# Nanobody replacements against a protein adenylyltransferase

Target, a protein adenylyltransferase: MKTLSEIHSILSTYKEELRKRYKVKDIGIFGSYVRGEEEEKSDLDILVDFEKDAEIGLLEFVNMENYLSDLLGIKVDLVEKPVLKPRIGRNILKEVIYL

Starting nanobody, numbered sequentially along the chain: QVKLQESGGGLVQPGESLTLSCAVSVRDFDPVLMGWYRQAPGKQREMVASIYGNGRTRYLDSVKGRFTVSRDNTKNTVKLQMNSLKPEDTAIYYCNAWAKEDNRLYEYWGQGTQVTVSS

The predicted pose of the binder on its target:
Amino acid sequence: MKTLSEIHSILSTYKEELRKRYKVKDIGIFGSYVRGEEEEKSDLDILVDFEKDAEIGLLEFVNMENYLSDLLGIKVDLVEKPVLKPRIGRNILKEVIYL
Amino acid sequence: QVKLQESGGGLVQPGESLTLSCAVSVRDFDPVLMGWYRQAPGKQREMVASIYGNGRTRYLDSVKGRFTVSRDNTKNTVKLQMNSLKPEDTAIYYCNAWAKEDNRLYEYWGQGTQVTVSS
């Protein structure tokens, strides 16, 4: 099981590739891994926001989620920042750690 | 500027105990994760023990039951109680912290303190 610091380091190394390949503006980690509550089967919650000129469809979004899952060896639950609902999103935005 | 300062290292005999302490130079330090790494000559640095802000701990398998990490949030200190020390525990021990600032994570290291367990 990877630690928060290991996940942070890997994603930081690939940040520029994610920007070029998927037009990622911002990417962050939230959820159980940030709170130290993760279990062996826990999904890794990743928050993403794309550049305004990005036209990311469902297929590309799923491909990115799978790419990140393969890269990290952990099932990634990719969440898009503008889709966050106000009440739940407030808590996520408070705890999120951007890369 | 955040600085980590280790203390408590030294030379001991097998079976003895040491307590390492790490003090943080600033009061408003908000660490997500603090802990201890060690590096023996010719080996890679390895995590020994870590503690989250919520008190959850993690240990290297070879030190479980012998080492205890604890954290005093009021003094921004982390301690490593090392019992039943063995020669293979000989290493430089480094304090490590990951702290959140403006929703970004920053890593900090101390200078290290030598622990030597005589054979």

All structures and binding effects described here were predicted by computation, and none was measured.

## Trial 1: Asn54 to His and Arg104 to Ile

The nanobody's Asn54, in CDR2, became His, and Arg104, in CDR3, became Ile. Neither had known contacts, because the starting design could not be placed reliably on the target. The variant was predicted to bind worse and was discarded. It also lacked a dependable pose, so contacts could not explain the difference.

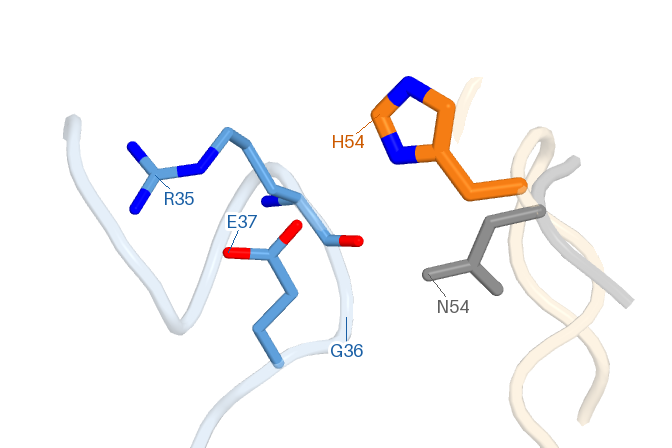
Asn54 to His near target Arg35, Gly36 and Glu37, with the old side chain gray, the new one orange and target residues blue. These views use one predicted model apiece and draw its polar contacts as dashes; some don't hold up in repeat predictions, and the text doesn't count them.

## Trial 2: Trp98 to Gln and Lys100 to Thr

Two CDR3 residues without established contacts, Trp98 and Lys100, became Gln and Thr. The modelled interface improved greatly, and this variant became the parent sequence, the basis for further trials.

A credible pose emerged. Gln98 hydrogen-bonded to target Thr3 and the backbone of Ser5, also resting against Ser5, while Thr100 lay against target Ile97. Smaller side chains may have let CDR3 approach the surface, though neither replacement could be credited separately.

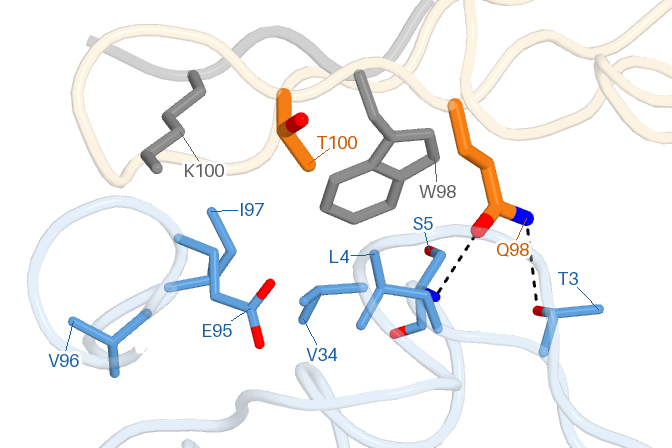
Trp98 to Gln and Lys100 to Thr, with target Thr3 to Ser5, Val34 and Glu95 to Ile97.

## Trial 3: Asn103 to Arg

Asn103 in CDR3 became Arg. The asparagine had hydrogen-bonded to the backbone of target Leu93, Lys94 and Val96, and its main chain had paired with that of target Tyr98. The modelled interaction got much weaker, so Asn103 stayed.

Arginine lay against Lys94 and Val96 but kept only the bond to Leu93. A short amide can donate and accept hydrogen bonds close to its own backbone, which probably suited this site better than a long, charged chain.

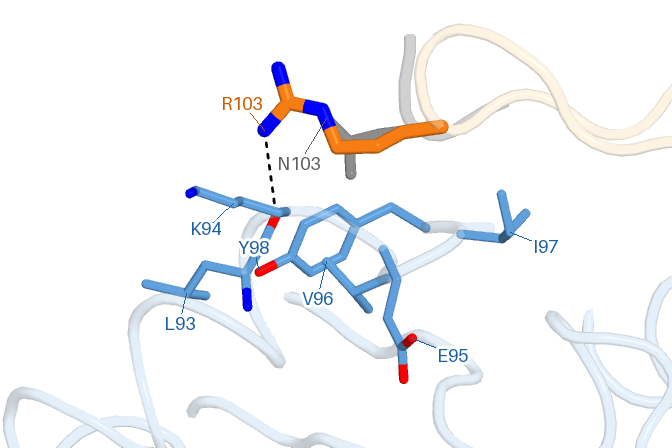
Asn103 to Arg beside target Leu93 to Tyr98.

## Trial 4: Leu105 to Phe

Leu105 in CDR3, which sat against Leu4, Ser5 and His8 of a target helix, became Phe. The variant was predicted to bind better, and Phe105 joined the parent sequence.

The ring touched the same residues and probably covered them more fully. The gain came despite lost hydrogen bonds from nanobody Arg56 to the target's Gly36 backbone and between the main chains of nanobody Asn103 and target Tyr98.

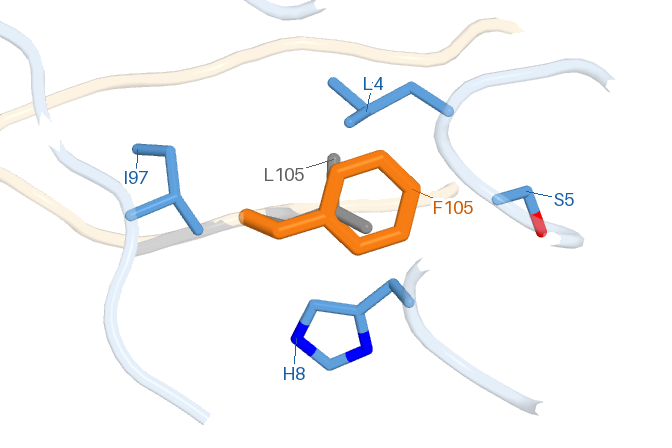
Leu105 to Phe with target Leu4, Ser5, His8 and Ile97.

## Trial 5: Glu107 to Gln

Glu107 in CDR3, hydrogen-bonded to target Ser5, became its uncharged counterpart, Gln. The modelled interface deteriorated sharply, and the replacement was not kept.

Glutamine still bonded to Ser5, although nanobody Leu33 lost contact with target Thr3. A carboxylate may have been the better partner for serine in this pose, but the contacts hardly explained so large a drop.

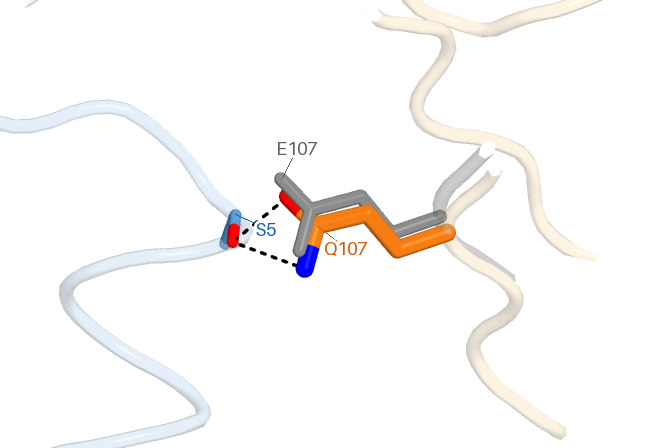
Glu107 to Gln beside target Ser5.

## Trial 6: Tyr52 to Ile and Arg58 to Ser

In CDR2, Tyr52 became Ile and Arg58 became Ser. The tyrosine had rested on the target loop at Gly36 and Glu38 and hydrogen-bonded to Glu38. The arginine had lain along target Met1 and bonded to its backbone. Predicted binding was far worse, and the parent sequence stood.

No reliable pose remained. Isoleucine has no side-chain hydrogen-bond donor and serine has little reach, so either replacement could have loosened CDR2.

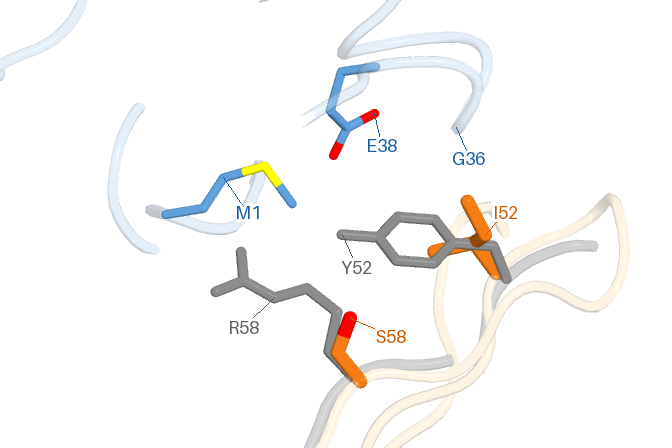
Tyr52 to Ile and Arg58 to Ser, laid onto the parent's pose, with target Met1, Gly36 and Glu38.

## Trial 7: Asn103 to Arg alongside Phe105

Arg again replaced the nanobody's Asn103, now in the parent sequence containing Phe105. The asparagine still bonded to the backbone of target Leu93, Lys94 and Val96. The modelled interaction got weaker, and Asn103 was retained.

Arginine touched Lys94 and Val96 without hydrogen-bonding to them, again suggesting a poor match for exposed backbone.

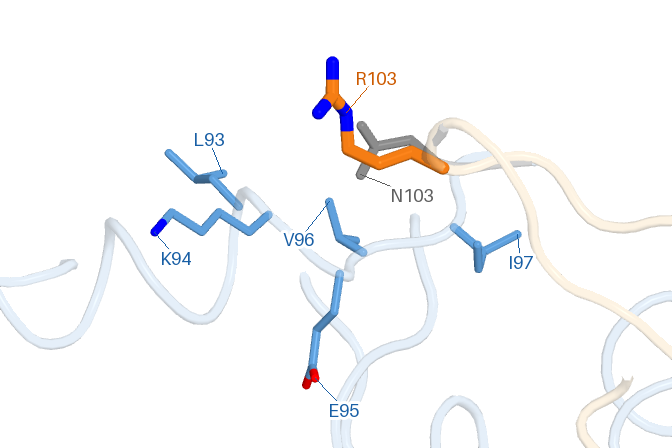
Asn103 to Arg with target Leu93 to Ile97.

## Trial 8: Arg56 to Pro

Arg56 in CDR2, which hydrogen-bonded to the backbone of target Glu38, became Pro. The variant was predicted to bind much worse and was dropped.

Proline made no lasting contact with the target. The replacement removed a donor and a positive charge beside an acidic loop, and the rigid ring may also have distorted CDR2.

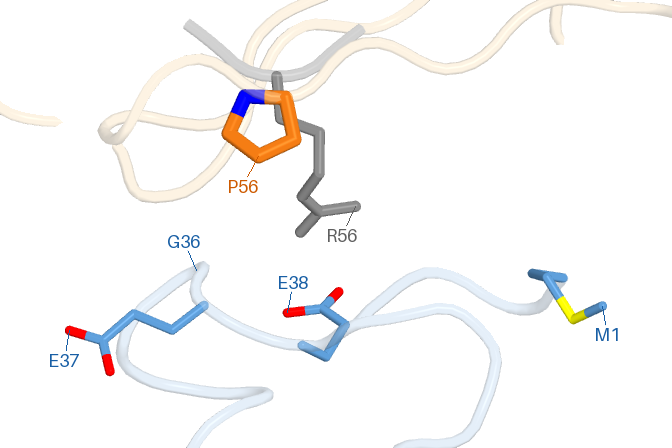
Arg56 to Pro near target Met1 and Gly36 to Glu38.

## Trial 9: Glu107 to Asn

The nanobody's Glu107, a hydrogen-bond partner of target Ser5, became the shorter, neutral Asn. The modelled interface deteriorated, leaving the parent sequence unchanged.

Asparagine only grazed Ser5, probably for lack of reach. Nanobody Arg56 regained its bond to the target's Gly36 backbone, but this evidently did not compensate.

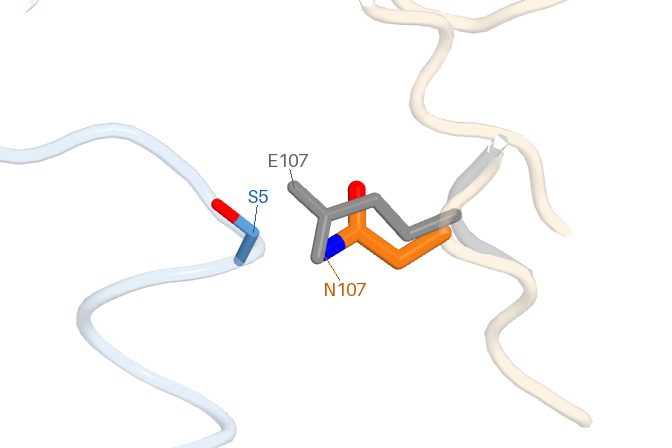
Glu107 to Asn beside target Ser5.

## Trial 10: Thr100 to Ile

Thr100 in CDR3, which lay against target Ile97, became Ile. The modelled interaction got far weaker, so Thr100 remained.

The variant had no trustworthy pose. Isoleucine branches as threonine does but is larger and lacks the hydroxyl, so space may have been tight or the hydroxyl may have supported the loop. A hydrophobic neighbor did not guarantee a place for a more hydrophobic residue.

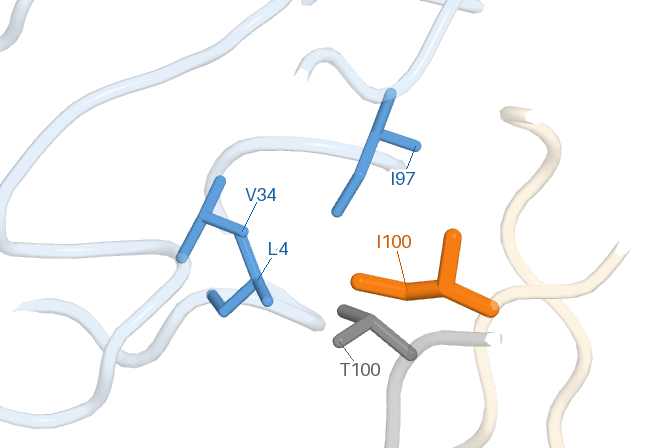
Thr100 to Ile with target Leu4, Val34 and Ile97.

## Trial 11: Leu33 to Met and Arg58 to Lys

Leu33 in CDR1, which touched target Thr3, became Met. Arg58 in CDR2, which lay along target Met1 and bonded to its backbone, became Lys. Predicted binding was about the same, and neither replacement was adopted.

Methionine only brushed Thr3, and lysine stayed against Met1 without the hydrogen bond. Nanobody Tyr52 also lost its contacts with target Glu38. These interactions seemed individually dispensable, perhaps because both replacements preserved general size and character.

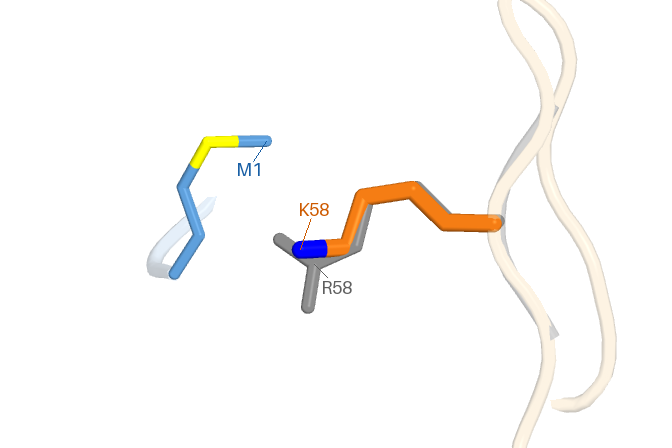
Arg58 to Lys beside target Met1.

## Trial 12: Asn103 to Trp and Glu107 to Asp

In CDR3, Asn103 became Trp and Glu107 became Asp. They had hydrogen-bonded, respectively, to the target backbone at Leu93, Lys94 and Val96 and to target Ser5. The modelled interface deteriorated severely, and both replacements were discarded.

The nanobody could no longer be placed with confidence. Bulk at 103 and lost reach at 107 were both plausible causes, which this trial could not separate.

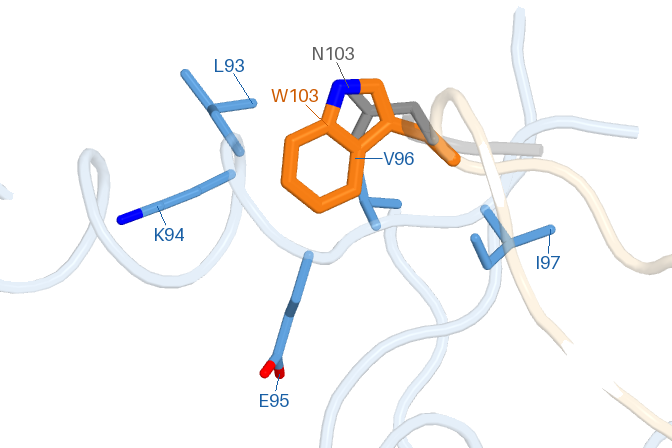
Asn103 to Trp, laid onto the parent's pose, with target Leu93 to Ile97.

## Trial 13: Val32 to Gly and Thr100 to Leu

Val32 in CDR1, in light contact with target Tyr33 to Gly36, became Gly. Thr100 in CDR3, next to target Ile97, became Leu. The variant was predicted to bind far worse and was set aside.

It found no dependable pose. Leucine may have fitted poorly, as isoleucine apparently had, but glycine could also have made CDR1 too flexible.

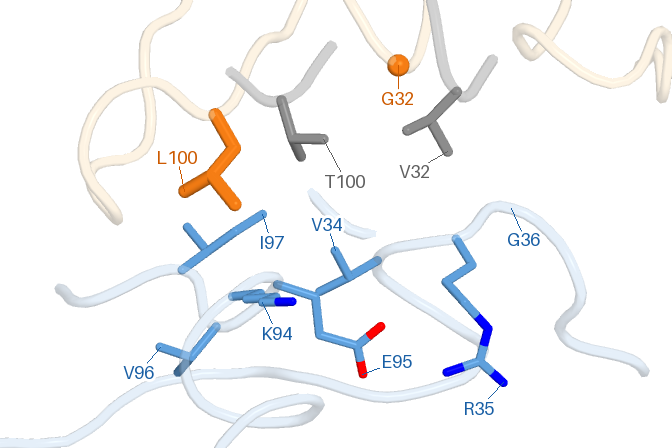
Val32 to Gly and Thr100 to Leu, with target Val34 to Gly36 and Lys94 to Ile97.

## Trial 14: Tyr52 to Leu and Arg58 to Gly

The nanobody's Tyr52, which contacted target Gly36 and Glu38, became Leu, and Arg58, which contacted target Met1, became Gly. The modelled interaction got much weaker, and the parent sequence was kept.

Once more the pose became uncertain. As in trial 6, position 52 lost its polar group while 58 lost its length and charge, so the likely cause could not be assigned to either alone.

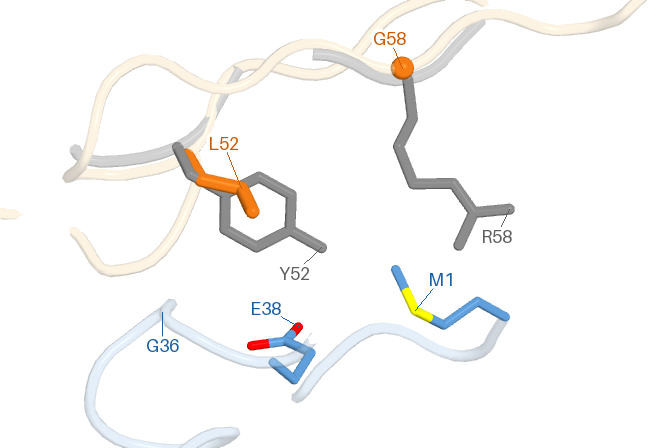
Tyr52 to Leu and Arg58 to Gly, laid onto the parent's pose, with target Met1, Gly36 and Glu38.

## Trial 15: Tyr52 to Lys

Tyr52 in CDR2, resting on target Gly36 and Glu38 and hydrogen-bonded to the latter, became Lys. The modelled interaction was essentially unchanged, and Tyr52 stayed.

Lysine formed a salt bridge with Glu38 and bonded to its backbone. Nanobody Val32 gained contact with target Arg35, while nanobody Leu33 left target Thr3. The ring was thus not essential, and a polar partner for Glu38 appeared able to stand in for it.

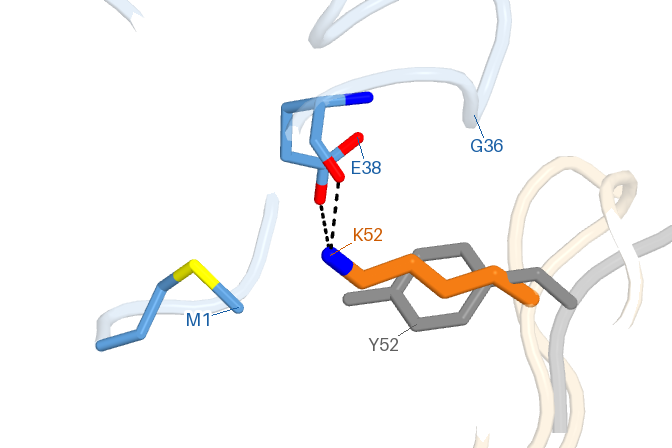
Tyr52 to Lys with target Met1, Gly36 and Glu38.

## Trial 16: Asn103 to Ser

The nanobody's Asn103, bonded to the backbone of target Leu93, Lys94 and Val96, became Ser. The variant was predicted to bind worse and was not carried forward.

Serine kept the Val96 bond, and main-chain pairing with target Tyr98 returned, but the bonds to Leu93 and Lys94 disappeared. A small hydroxyl probably could not span as much backbone as the amide did in this pose.

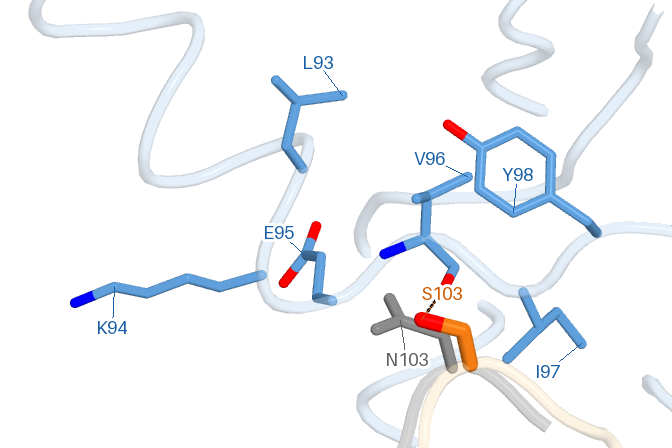
Asn103 to Ser beside target Leu93 to Tyr98.

## Trial 17: Gln98 to Leu and Glu107 to Gln

In CDR3, Gln98 became Leu and Glu107 became Gln. Gln98 had hydrogen-bonded to target Thr3 and the Ser5 backbone while resting on Ser5, and Glu107 had also bonded to Ser5. The modelled interface improved, and both replacements entered the parent sequence.

The pose shifted. Leu98 settled against target Leu4 and His8, while Gln107 lay on Ser5 and hydrogen-bonded to its backbone, His8 and Ser9. Nanobody Leu33 moved from target Thr3 to Leu4, and framework Tyr37 bonded to Thr3 and touched Glu6. Nanobody Asn103 gave up its bonds to target Leu93 and Lys94.

Gln107 alone had been strongly unfavorable in the same parent, so Leu98 changed the result, perhaps by reseating the nanobody where the amide had more partners. Leu98 was never tried alone.

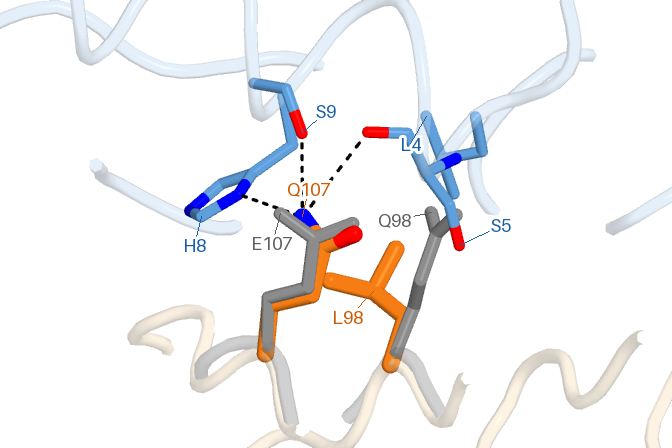
Gln98 to Leu and Glu107 to Gln, with the old binder laid onto the new pose, beside target Leu4, Ser5, His8 and Ser9.

## The resulting design

The best design carried Trp98 to Leu, Lys100 to Thr, Leu105 to Phe and Glu107 to Gln. It had a confidently modelled interface and was predicted to bind far better than the start.

Final nanobody: QVKLQESGGGLVQPGESLTLSCAVSVRDFDPVLMGWYRQAPGKQREMVASIYGNGRTRYLDSVKGRFTVSRDNTKNTVKLQMNSLKPEDTAIYYCNALATEDNRFYQYWGQGTQVTVSS

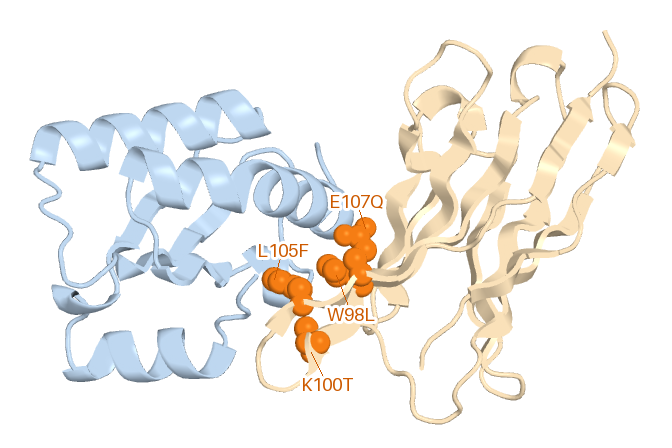
The whole final complex, with the target pale blue, the nanobody pale orange and side chains that differ from the start as orange spheres.

## What the predictions favored

The predictions favored hydrophobic CDR3 side chains against the target helix at Leu4 and His8. Nanobody Leu98 and Phe105 filled this role, with Phe105 also reaching target Ile29 and Ile97. Gln107 supplied hydrogen bonds along the helix but was favored only together with Leu98. Nanobody Leu33, Tyr37, Met47 and Asn96 added contacts around target Thr3 to Glu6.

Along the target's C-terminal stretch, the preferred nanobody residues were a small Thr at 100 and Asn at 103, with the main chains of 103 and 105 bonding to that of target Tyr98. Nanobody Arg104, never varied alone, formed a salt bridge with target Asp26 and contacted Tyr98 and Leu99, although it lay near the like charge of Lys15.

In CDR2, the models favored long hydrogen-bond donors: Tyr or Lys at 52 and Arg at 56 facing target Glu38, and Arg or possibly Lys at 58 along target Met1. They argued against proline at 56, larger aliphatic residues at 100, Arg or Ser at 103, a shortened side chain at 107, and removing the long polar side chains at 52 and 58 together.